Biochemist: A serine lies among the valines and isoleucines of this site on CsgC, a curli assembly protein from Aurantimonadaceae.

The target is: MRAAGRHSALLAAGIMLVTGGASRAAEPGAIAAIVVEPTDDGVRMTGRAVALSVLSVDAKMTIERSGSGGRTSTSQGGRFTLEKGESADVATVGLSMAAGDALSVELVLSVDGRTIARSVVETAP

The starting minibinder is: RRVKGEAEFKMPFSKEPRLIRVRDETELVISAKNFKYIIEDTPDAVIVYLEIDGKKYPVYEIKKKKQ

A model of the two together, with the target as the first chain:
Amino acid sequence: MRAAGRHSALLAAGIMLVTGGASRAAEPGAIAAIVVEPTDDGVRMTGRAVALSVLSVDAKMTIERSGSGGRTSTSQGGRFTLEKGESADVATVGLSMAAGDALSVELVLSVDGRTIARSVVETAP
Amino acid sequence: RRVKGEAEFKMPFSKEPRLIRVRDETELVISAKNFKYIIEDTPDAVIVYLEIDGKKYPVYEIKKKKQ
Repeated sequence: MRAAGRHSALLAAGIMLVTGGASRAAEPGAIAAIVVEPTDDGVRMTGRAVALSVLSVDAKMTIERSGSGGRTSTSQGGRFTLEKGESADVATVGLSMAAGDALSVELVLSVDGRTIARSVVETAP
Repeated sequence: RRVKGEAEFKMPFSKEPRLIRVRDETELVISAKNFKYIIEDTPDAVIVYLEIDGKKYPVYEIKKKKQ
């Protein structure tokens, strides 16, 4: 049923002779999880990937902090091969924060350059 | 399919209350047919779960500061 899937399969190949054997039955292939933990003078952030099928993901956690002291941006990540049901902490970053500082944390998981999961935590005004 | 969620938490590392917005802007459209977010506010953390096919996976955890 390609009409309901906004998948690439909808598009090009209107001649569908093989629809049932979709390789994308298990979705998403991974979950991007973000843990935020307070510290005495700021925050520790952990990015975690949870595999829903066996896969190798590229993970990148990007953290931006801004406030009266300026803007800081940092990132951490790597490549992780995970079994179905396995989770891994793919990044851990600690930052100091003052009252009023803005924080944005993004975790992106990708496979072969294609984003399969992205999660964001951010402060609001 | 598309998932958006916002939750307000007291920010444990600040003297003033602050809203923390959690958003999942991922391409869950590929996989998002049978999921929902569940928010659980416990004494130690606010935890957001993504439930897929009856299984819950913690996707956001905002830990509360213990004094």

How do they meet?

Structural biologist: All structures and outcomes here are computed, not measured. Binder strand 2 pairs with the target strand carrying that serine, S119, while binder strand 5 pairs with target I34 and V36.

Biochemist: What does D24->N do in strand 2?

Structural biologist: The modelled interaction gets much stronger, making this variant the incumbent, the design we build on. The aspartate only grazes target R118 and S119, whereas asparagine hydrogen-bonds to S119 and the backbone of target A32 as the pose shifts. An amide can both donate and accept hydrogen bonds, which probably suits this spot.

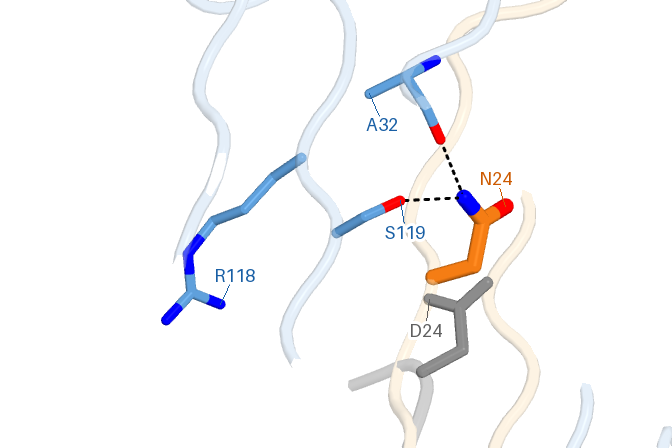
D24->N beside target A32, R118 and S119, with the old side chain gray, the new orange and the target blue. Only one of the repeated predictions is pictured each time, with dashes for its possible hydrogen bonds; the description keeps to bonds found in a majority of the models.

Biochemist: And E27->D + Y60->F, in strands 2 and 5?

Structural biologist: They greatly strengthen the modelled interaction, and both carry forward. Either acid forms a salt bridge with target R114. Phenylalanine keeps tyrosine's contacts with target I34, S119, V120 and V121 but lacks its hydrogen bond to V120. This largely greasy patch may prefer a wholly nonpolar ring, though this variant alone cannot assign credit.

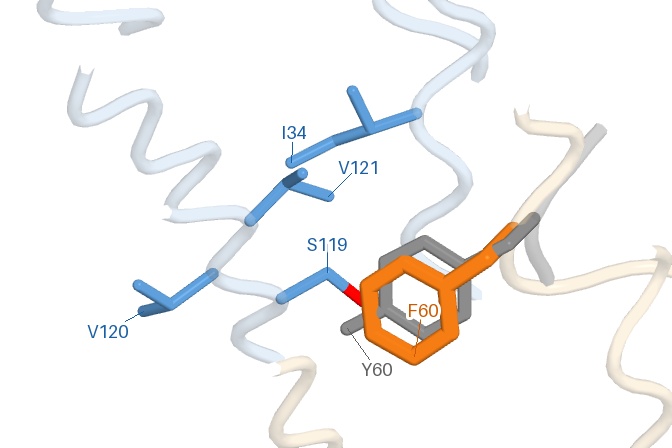
Y60->F with target I34, S119, V120 and V121.

Biochemist: What about the reversal, D27->E?

Structural biologist: Predicted strength hardly moves, so the incumbent keeps D27. Both acids reach target R114 and pair with target I116. That points to Y60->F as the source of the previous gain.

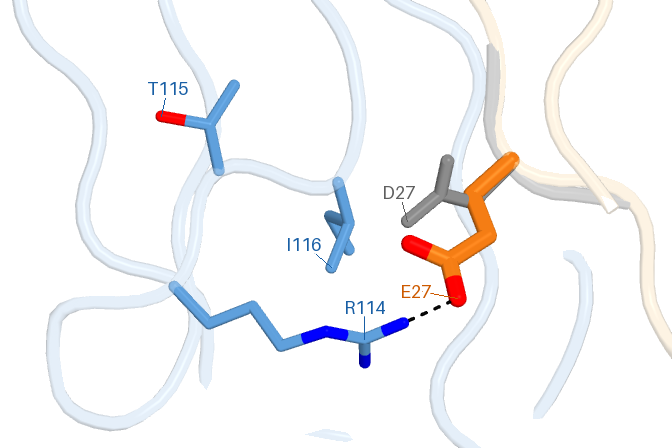
D27->E with target R114, T115 and I116.

Biochemist: R23->Q, in strand 2?

Structural biologist: The modelled interaction is about the same, and arginine stays. Glutamine retains backbone pairing with target V120 but loses the packing there and the salt bridge to target E122. Relief of repulsion from target R118 may compensate.

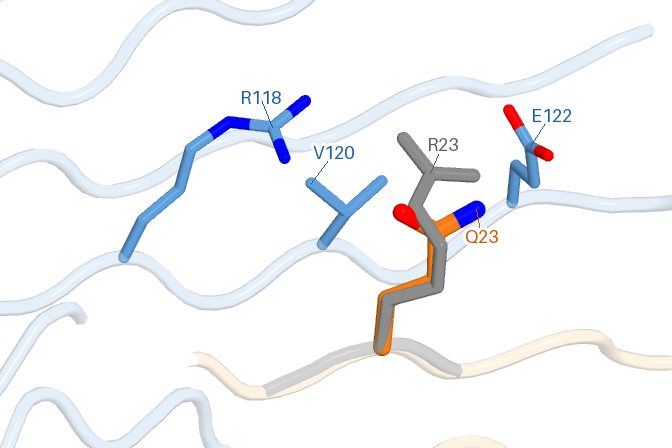
R23->Q near target R118, V120 and E122, with the old binder laid onto the new pose.

Biochemist: How does R23->P + F60->N fare?

Structural biologist: The modelled interaction becomes far weaker. Proline has no backbone NH, and the pairing with target V120 disappears along with the E122 salt bridge. Binder N60 hydrogen-bonds to target I34 and S119, but preserves the ring's packing only at V121. The pose shifts, and either substitution could be responsible.

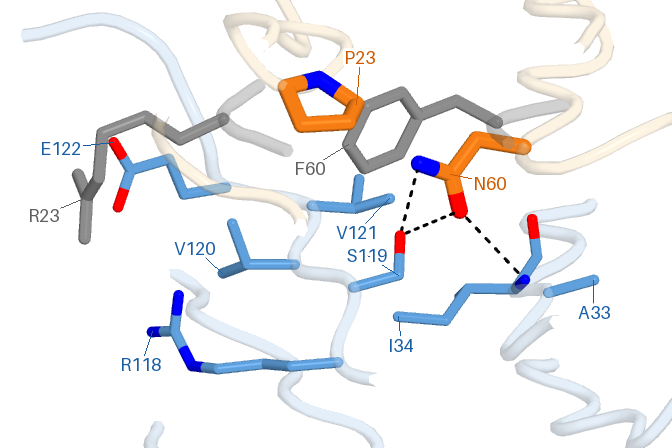
R23->P + F60->N with target A33, I34 and R118 through E122.

Biochemist: Take K15->Y + I62->W, in a loop and strand 5.

Structural biologist: Together they weaken the modelled interaction. Tyrosine trades lysine's contact with target D41 for A98 and A99, while binder E16 loses its hold on target A99 and G100. Tryptophan keeps isoleucine's contact with target V36 but not V121. Either bulky ring may disturb its neighbours.

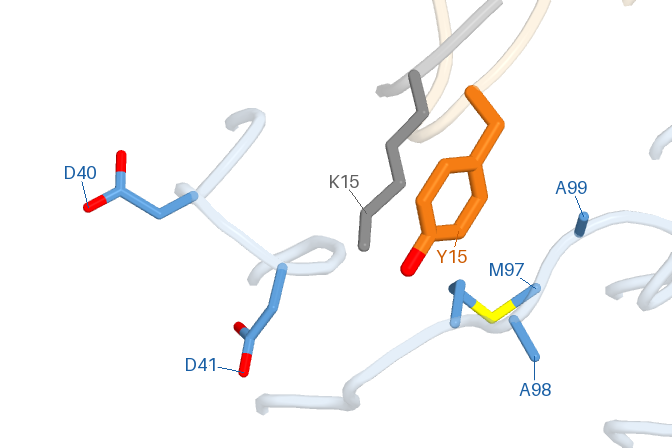
K15->Y with target D40, D41, M97, A98 and A99.

Biochemist: What happens with E61->Q in strand 5?

Structural biologist: A much weaker modelled interaction results. Both residues pair with the backbone of target I34 and V36 and rest against V35, although binder F60 loses contact with target V120. The negative charge may matter, but the contacts don't explain so large a drop.

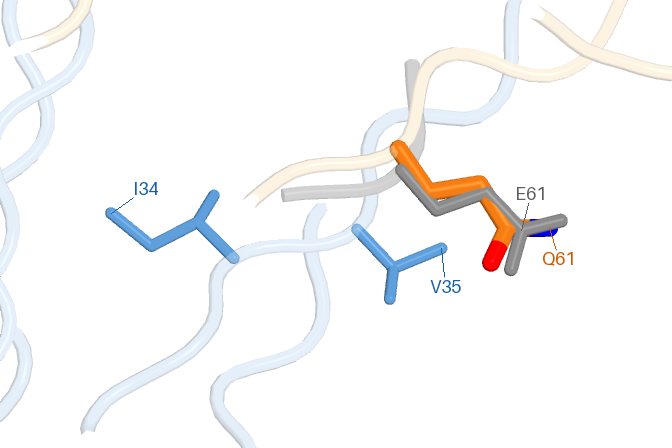
E61->Q near target I34 and V35, with the old binder laid onto the new pose.

Biochemist: And E16->N + I62->W?

Structural biologist: The modelled interaction weakens. In the loop, asparagine gives up glutamate's contacts with target A99 and G100. Tryptophan here touches both target V36 and V121, yet binder F13 loses target V36 and V43. Both I62->W variants suffer, which suggests crowding, but neither isolates it.

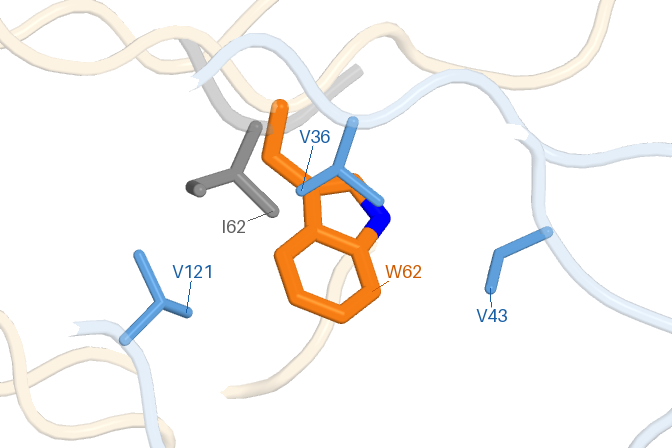
I62->W with target V36, V43 and V121.

Biochemist: What of V29->P + I39->L, in a loop and strand 3?

Structural biologist: The modelled interaction gets stronger, and this becomes the incumbent. In a shifted pose, proline settles against target L52, which valine only brushes, and its ring may also stiffen the loop. Neither residue at binder position 39 contacts the target consistently, though an indirect contribution remains possible.

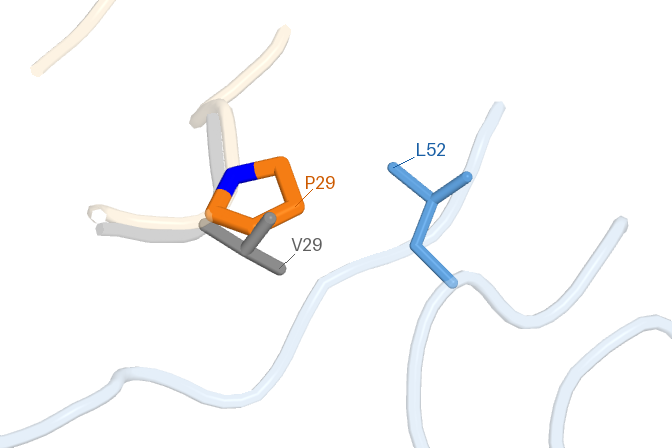
V29->P near target L52, with the old binder laid onto the new pose.

Biochemist: P58->Q, in strand 5?

Structural biologist: Little changes in predicted strength, so proline stays. Both residues skim target I31 and A33, and glutamine's extra reach toward target V35 and R48 brings only glancing contact.

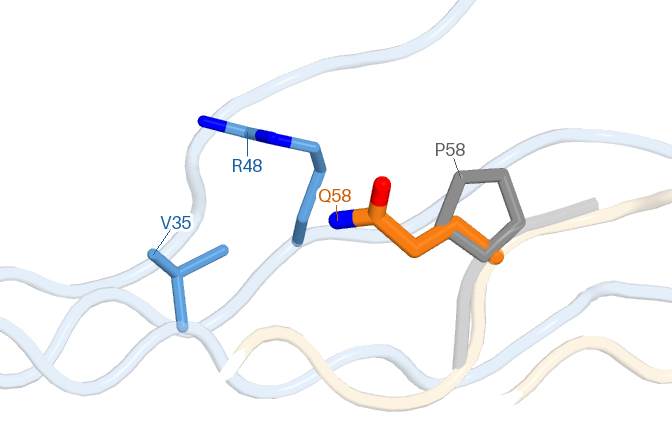
P58->Q with target V35 and R48.

Biochemist: How about E61->D?

Structural biologist: The modelled interaction holds level, leaving the incumbent in place. Aspartate preserves the contacts with target I34, V35 and V36. Since the shorter acid is tolerated and glutamine is not, charge seems more important than length, though no salt bridge accounts for it.

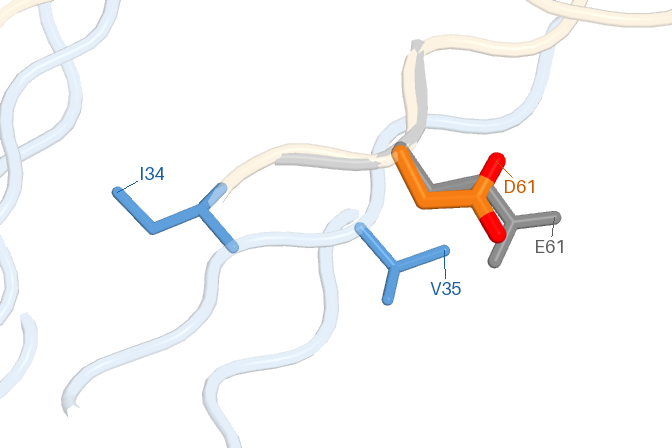
E61->D with target I34 and V35.

Biochemist: A7->D + F13->L, in strand 1 and a loop?

Structural biologist: That pair makes the modelled interaction weaker. Phenylalanine lies against target V36, P38 and V43, while leucine reaches V43 and M97, perhaps covering the patch less well. Binder position 7 has no lasting target contact either way, but aspartate could unsettle its strand.

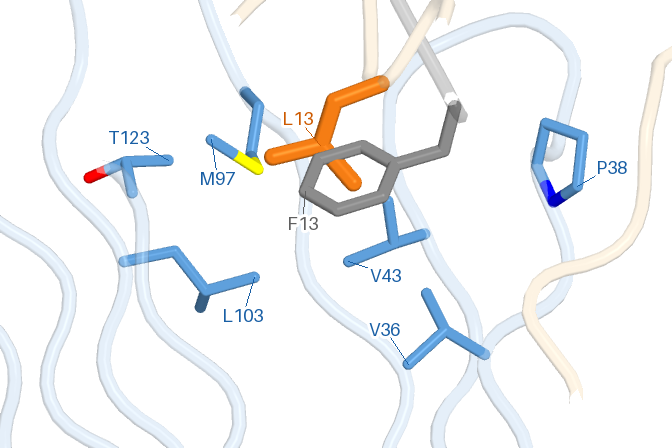
F13->L with target V36, P38, V43, M97, L103 and T123.

Biochemist: And F13->E alone?

Structural biologist: The modelled interaction is weaker than the incumbent's. Glutamate keeps none of the ring's packing, the pose shifts, and binder E16 and F60 lose contacts too. A charged group is probably ill suited to this hydrophobic patch.

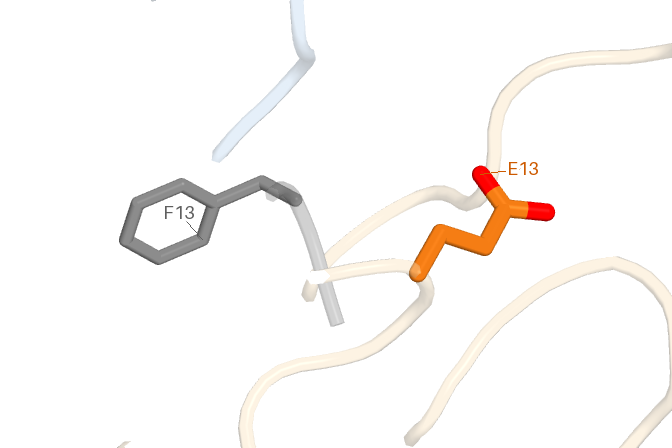
F13->E, with the old binder laid onto the new pose and no target residue close enough to draw.

Biochemist: What does R23->S + L39->I give?

Structural biologist: Much the same modelled interaction, so neither is kept. Like glutamine, serine preserves backbone pairing with target V120 without bridging to E122, suggesting that the backbone matters most here. Binder position 39 still makes no regular contact.

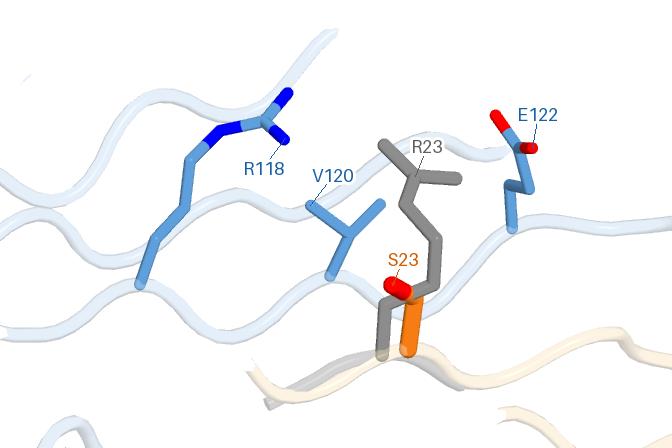
R23->S with target R118, V120 and E122.

Biochemist: R1->M + K64->A, near the binder's ends?

Structural biologist: The modelled interaction loses strength. Binder position 1 has no stable contact before or after, and position 64 only grazes target P38 in both. Binder F13 comes away from target V36, P38 and V43, but the local contacts don't say why.

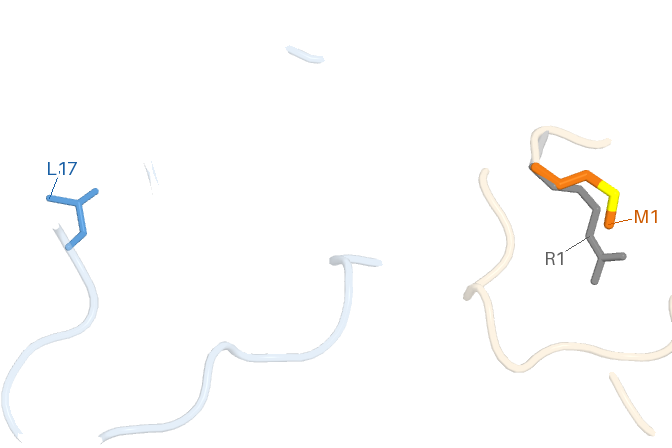
R1->M with target L17.

Biochemist: And R23->M + F60->W?

Structural biologist: This variant has a weaker modelled interaction. Methionine keeps the backbone pairing and lies against target R118 and V120, without the E122 salt bridge. Tryptophan hydrogen-bonds to target S119 and V120 but no longer packs against I34, and binder N24 loses its bond to S119. The larger ring may compete with N24, though the substitutions aren't separated.

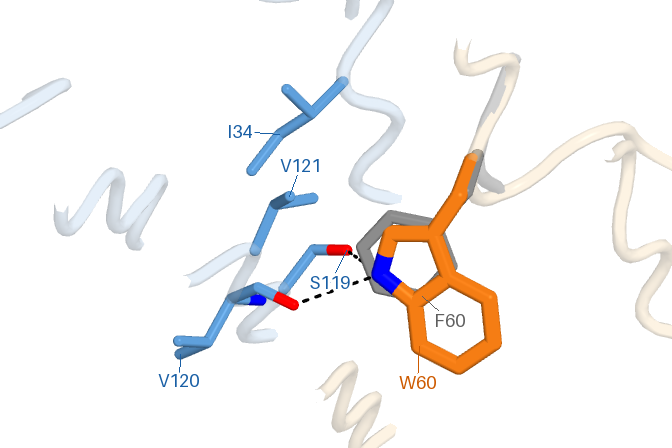
F60->W with target I34, S119, V120 and V121.

Biochemist: Which design comes out best overall?

Structural biologist: The one carrying D24->N + E27->D + V29->P + I39->L + Y60->F. Its modelled interaction is far stronger than the starting design's, and its interface is confidently predicted.

Its sequence is: RRVKGEAEFKMPFSKEPRLIRVRNETDLPISAKNFKYILEDTPDAVIVYLEIDGKKYPVFEIKKKKQ

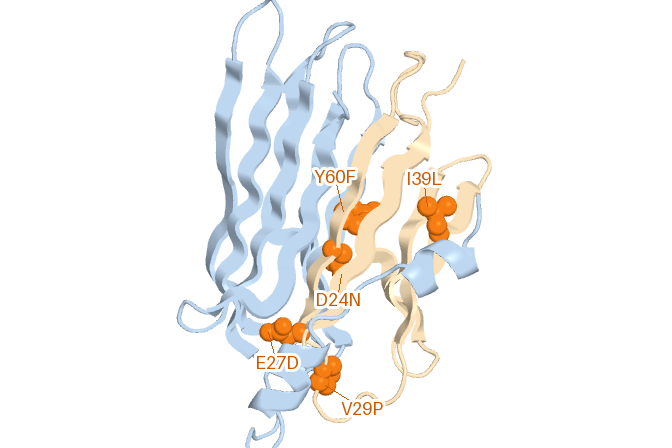
The final complex, with the target pale blue, the binder pale orange and side chains that differ from the start as orange spheres.

Biochemist: So what does this target want from a binder?

Structural biologist: The predictions favor backbone pairing on two fronts: binder strand 2 along target I116 to A124, and strand 5 along target I34 to V36. Between them, they favor asparagine at binder position 24, linking target A32 and S119, and phenylalanine at 60, against target I34 and V121. They also favor binder F13 on the patch around target V43, an acid at binder position 61, and probably proline at 29 beside target L52.

Binder position 27 accepts either acid, and 23 tolerates glutamine or serine. The predictions argue against glutamine at 61 and glutamate at 13. Less certainly, because these substitutions come in pairs, they discourage proline at 23, asparagine at 60, and tryptophan at 60 or 62.